# Reading a nanobody interface with a HigB family toxin

An arginine on a strand, flanked by a valine and a phenylalanine, is the landmark of this binding site. The target is a type II toxin-antitoxin system HigB family toxin from Bacteroidota, and the binder is a nanobody.

Target sequence: MNIITRRTLLYYIEQYPLAANSLKSWYDELLKAGFNNFNELKEVYGNASIIPNIRIVFNIKGNSYRLIVSVRFETQALYVIWFGPHAAYDKVDAANVKFITNPNKK

Starting nanobody: EVQLVESGGRLVRTGGSLRLSCAASGSTERIAAAGWFRQAPGKEREVVALIERRDGSPWHADFVKGRFTISRDNAKNTVYLQMNSLKPEDTAVYYCAANEGGEVEAYWGQGTQVTVSS

That arginine, target R72, forms hydrogen bonds with the backbone of the binder's CDR1 and CDR3 loops. CDR2 and the framework cover a hydrophobic patch made of target F38, I50, I51, P52 and I54.

All structures and outcomes here are computed predictions, not measurements. Numbering is sequential along each chain, with no antibody scheme, and residues belong to the binder unless marked as the target's. Each mutant is made from and compared with the current lead, initially the starting nanobody.

## A33Y

Q: What does A33Y do to predicted binding?

A: Decline, and a large one. In CDR1, A33 rests against target F38. Tyrosine also reaches target I54, V71 and F73 and hydrogen-bonds to the target backbone, while S57 loses its bond to target N37. Despite the added contacts, the ring may be too bulky here.

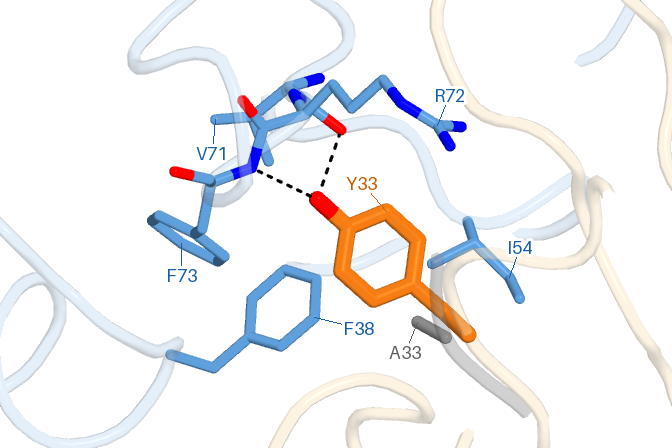
A33Y near target F38, I54 and F73, with the old side chain gray, the new one orange and target residues blue. Dashes in these pictures mark polar contacts in a single prediction; a bond that most other predictions lack is treated as absent in the text.

## L50F

Q: True or false: L50F boosts predicted affinity.

A: False; it falls sharply. L50 in CDR2 nestles among target F38, I50 and I54, and with phenylalanine no reliable binding pose emerges. A rigid ring probably fits this patch less well than leucine.

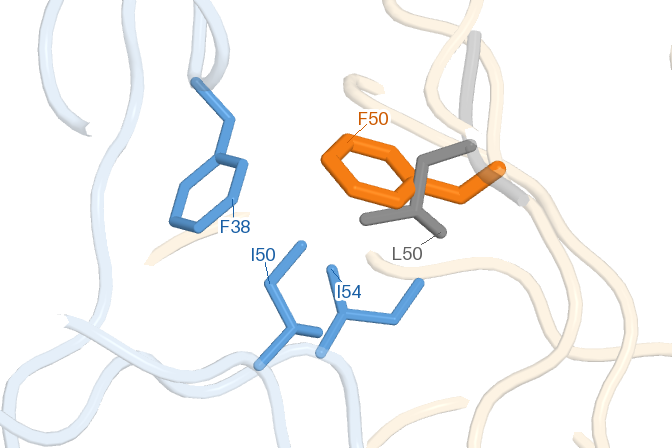
L50F beside target F38, I50 and I54.

## N99Q, G101I, G102Y and A106Q

Q: Do N99Q, G101I, G102Y and A106Q make a better binder?

A: No, a worse one is predicted. In CDR3, Q99 shifts its hydrogen bonding from the backbone of target N53 to that of target I54 and V71, while Q106 stays with target N53. Replacing the glycines trades backbone bonds to target S70 for contacts around target T75. Framework W108 also leaves target P52, and no single mutation can be blamed.

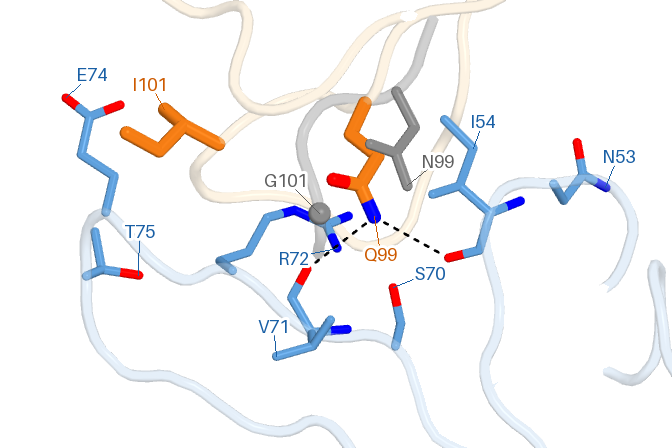
N99Q and G101I with target N53, I54, S70 and T75.

## I31V, D55W, P58M and E103K

Q: What verdict describes the predicted effect of I31V, D55W, P58M and E103K?

A: Decline, a steep one. In the current lead, I31 in CDR1 grazes target R72, D55 and the P58 backbone in CDR2 hydrogen-bond to target N37 and N39, and E103 in CDR3 touches target F99. The mutant cannot be placed with confidence, so the cause stays open.

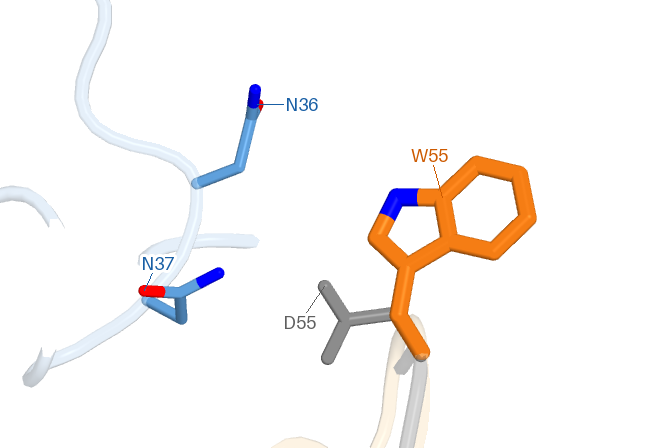
D55W near target N36 and N37.

## A32G and V104I

Q: True or false: A32G with V104I raises predicted affinity.

A: True, it goes up, and this mutant becomes the current lead. Removing the methyl group at CDR1 position 32 loosens contact with target R72, and neither residue at CDR3 position 104 touches the target consistently. These contacts do not explain the gain.

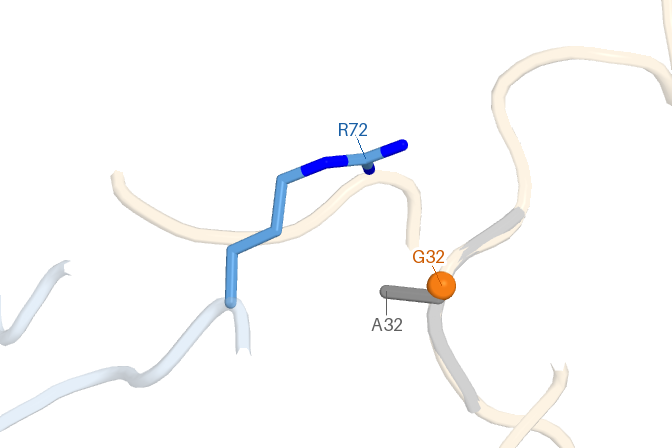
A32G beside target R72.

## G101L

Q: Does G101L make a better binder?

A: Yes, it is predicted to, and it is kept. G101 in CDR3 only brushes the target, whereas leucine lies against target R72, E74 and T75, plausibly covering the carbon portions of these polar side chains. The backbones of E103 and I104 gain hydrogen bonds to target R72, although R30 loses its own and G102 releases target S70.

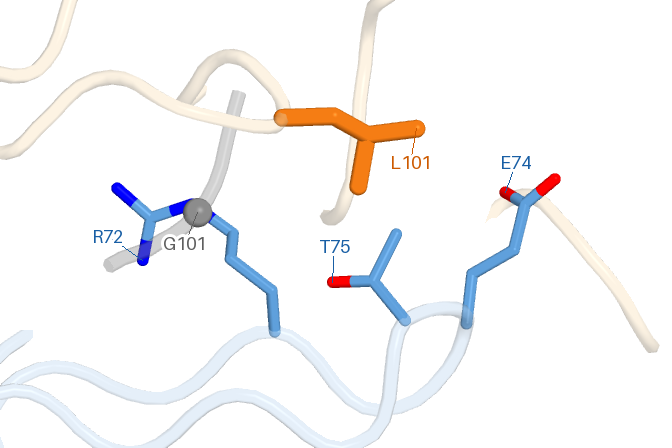
G101L with target R72, E74 and T75, the old binder overlaid on the new pose.

## R53S, R54S, P58T and E105D

Q: How do R53S, R54S, P58T and E105D affect predicted binding?

A: Decline. In CDR2, S53 gives up a salt bridge to target E74, while S54 still touches that glutamate and T58 keeps the backbone bond to target N39. D105 in CDR3 preserves a salt bridge to target R55. The lost charge pair may matter, as may W59 leaving target F38, but neither is isolated.

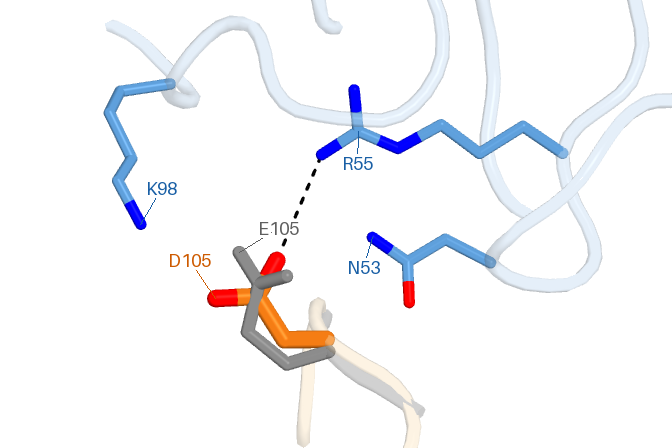
E105D with target N53, R55 and K98.

## E52L

Q: True or false: E52L strengthens predicted binding.

A: False; it weakens greatly. E52 in CDR2 touches target F73, and leucine adds target N37 and F38. However, L50 loses target I50 and R53 loses its salt bridge to target E74. Those losses may outweigh the local gain.

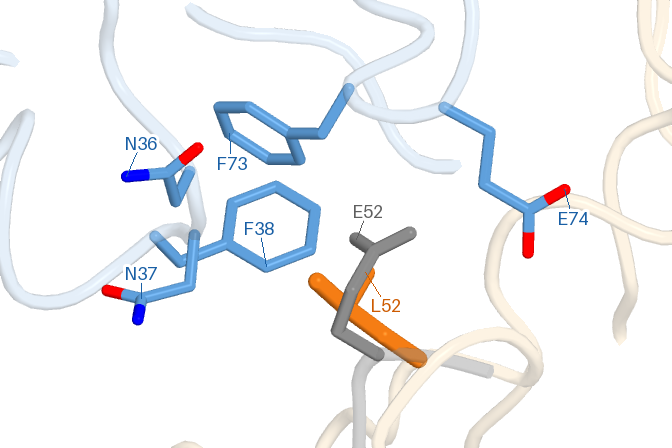
E52L among target N37, F38, F73 and E74.

## L50V and N99Y

Q: Do L50V and N99Y improve the binder?

A: No, the prediction is far worse, with no dependable pose. Valine shortens the CDR2 side chain that meets target F38, I50 and I54, and tyrosine enlarges the CDR3 one beside target I54 and R72. A gap, crowding or both could be responsible.

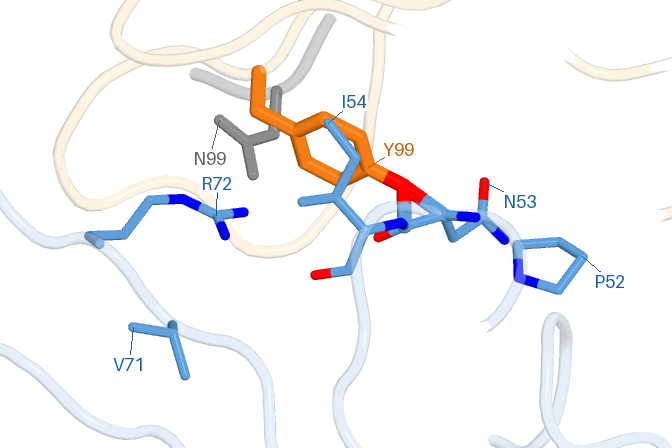
N99Y near target N53, I54, V71 and R72.

## N99L

Q: Which word sums up the predicted effect of N99L?

A: Decline, and a severe one. N99 in CDR3 sits against target I54 and R72. Leucine is similar in size, yet the mutant has no convincing placement, leaving no new contacts to explain the result.

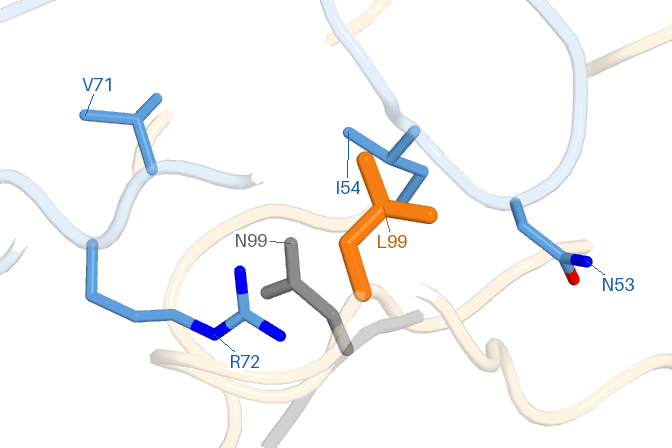
N99L near target I54 and R72, with the mutant overlaid on the earlier pose.

## A33V, L50F, R53G and L101K

Q: True or false: A33V, L50F, R53G and L101K boost predicted affinity.

A: False; it drops steeply and the pose becomes uncertain. Across all three CDRs, these mutations enlarge two side chains facing target F38, remove the salt bridge to target E74 and put a positive charge near target R72. L50F is harmful alone and may be enough.

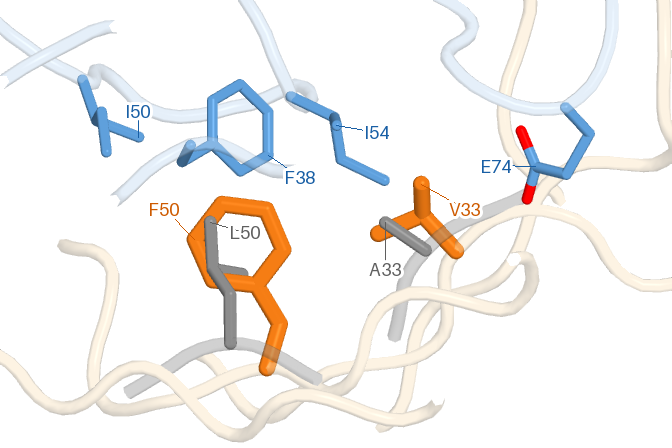
L50F and A33V with target F38, I50, I54 and E74.

## E105L

Q: Does E105L make a better binder?

A: No, it is predicted to be much worse, and no trustworthy pose remains. E105 in CDR3 forms a salt bridge with target R55. Leucine cannot, which suggests that this charge pair helps anchor the loop.

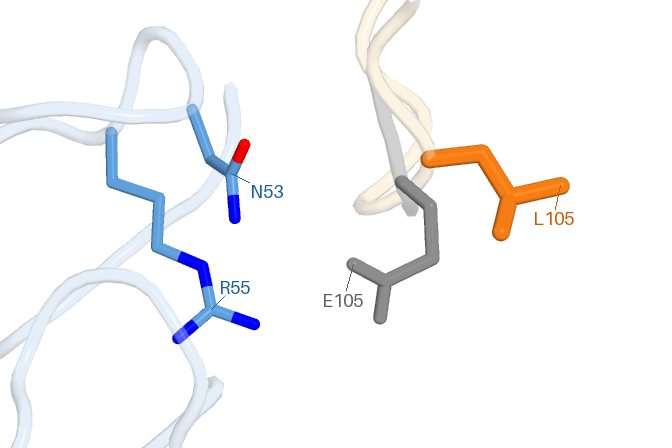
E105L beside target N53 and R55.

## G32D, N99L, E100L and G102Y

Q: What do G32D, N99L, E100L and G102Y do to predicted binding?

A: Improvement. All four enter the current lead. In CDR1, where glycine has no lasting contact, D32 meets target R72 and hydrogen-bonds to the backbone of target F73 and E74, despite that glutamate's like charge. In CDR3, L99 retains target I54 and R72, L100 keeps the backbone bond to target R72, and Y102 reaches target T75. R53 loses its salt bridge.

N99L fares very badly alone, so its companions apparently compensate for it or change its fit.

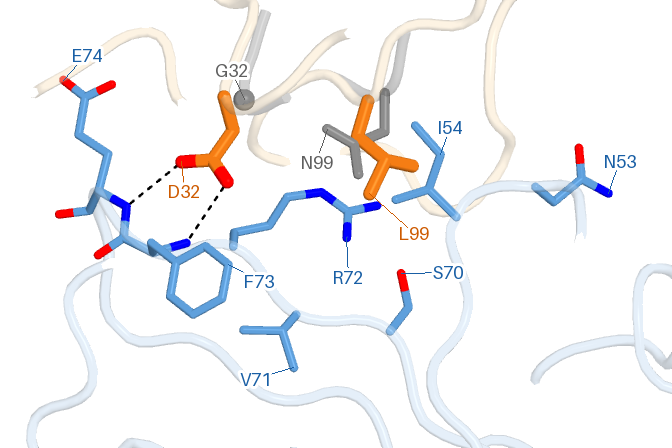
N99L and G32D with target I54, R72, F73 and E74.

## R53K, S57N, L100E and E103D

Q: True or false: R53K, S57N, L100E and E103D raise predicted affinity.

A: False; it falls a long way, and the pose is unresolved. In the current lead's CDR2, R53 has no stable partner and S57 hydrogen-bonds to target N37 and N39. In CDR3, the L100 and E103 backbones bond to target R72. The mutations may disturb loop shape, but their effects cannot be separated.

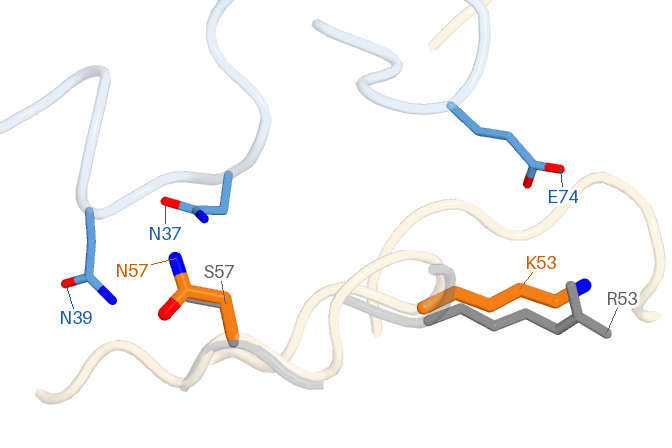
S57N and R53K near target N37, N39 and E74, with the mutant overlaid on the earlier pose.

## D32I

Q: Does D32I improve the binder?

A: No, predicted binding is far weaker. Isoleucine keeps this CDR1 position against target R72, but its side chain cannot hydrogen-bond to the backbone of target F73 and E74. The backbone bond from L100 to target R72 also shifts to L101. Aspartate's bonds appear to be worth the nearby like charge.

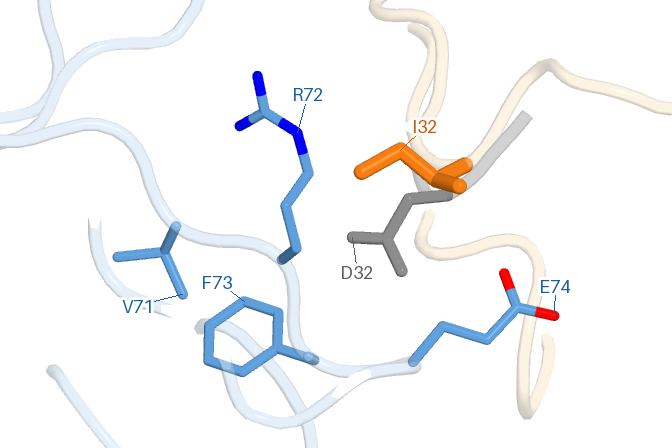
D32I beside target V71, R72, F73 and E74.

## E52L in the D32 background

Q: What is the predicted effect of E52L now?

A: Improvement. The mutation is carried forward. Here both glutamate and leucine at this CDR2 position touch target N37, F38 and F73, and leucine probably suits the two aromatic rings better. S57 loses its bond to target N37, A97 leaves target I54 and Y102 leaves target T75. This time, though, L50 holds its contacts and R53 has no salt bridge to lose, which may explain the reversal.

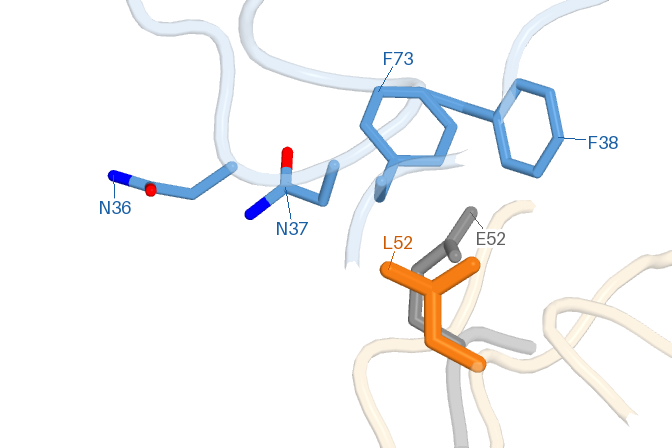
E52L among target N36, N37, F38 and F73.

## D32S, R53S, I104V and A106P

Q: True or false: D32S, R53S, I104V and A106P boost predicted affinity.

A: False; it drops sharply. S32 in CDR1 bonds to target E74 but lacks aspartate's grip on the backbone, and S53 in CDR2 only skims that glutamate. In CDR3, V104 keeps target F99 but loses target Y79, while P106 stays against target N53. A33, F37 and L50 also lose hydrophobic contacts, so the cause may be shared.

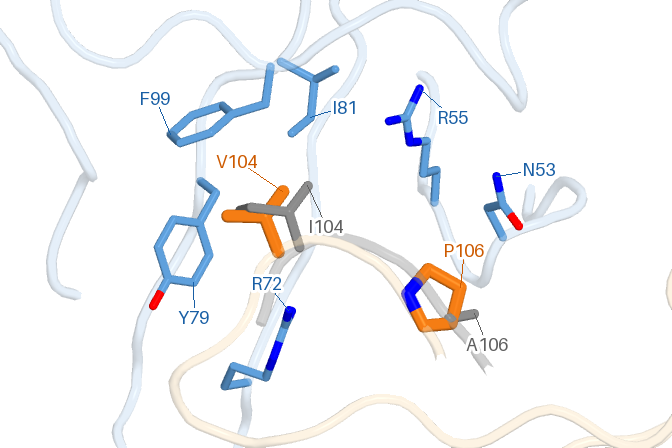
I104V and A106P with target N53, Y79 and F99.

## What this target wants

The best design combines A32D, E52L, N99L, E100L, G101L, G102Y and V104I. It is predicted to bind far better than the start, with a confidently modelled interface.

Final nanobody: EVQLVESGGRLVRTGGSLRLSCAASGSTERIDAAGWFRQAPGKEREVVALILRRDGSPWHADFVKGRFTISRDNAKNTVYLQMNSLKPEDTAVYYCAALLLYEIEAYWGQGTQVTVSS

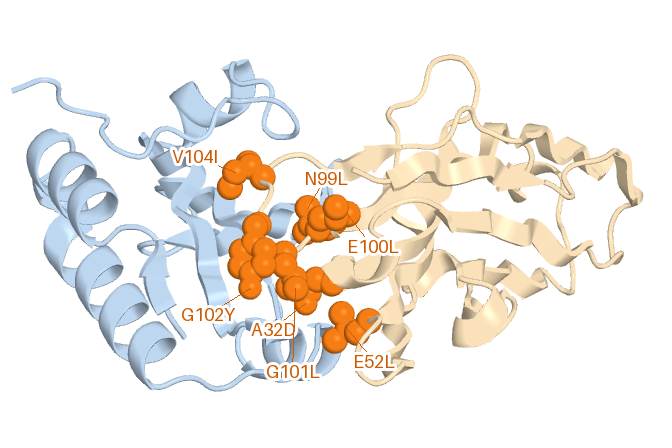
The final complex, with the target pale blue, the binder pale orange and side chains that differ from the start as orange spheres.

On the hydrophobic patch, the predictions favor a small A33 and a leucine at 50, supported by F37, V47 and W59. Around target R72, they favor aspartate at 32 to bond with the target backbone, leucine at 101, and backbone hydrogen bonds from positions 100 and 103. An acidic residue at 105 pairs with target R55, while I104 covers target Y79 and F99, and W108 meets target P52 and N53.

The predictions argue against aromatic rings at 33 or 50, and against hydrophobic replacements for D32 or E105. Leucines at 52 and 99 are favored only in the company of D32, L100 and Y102, so judge each mutation in the background where it will be used.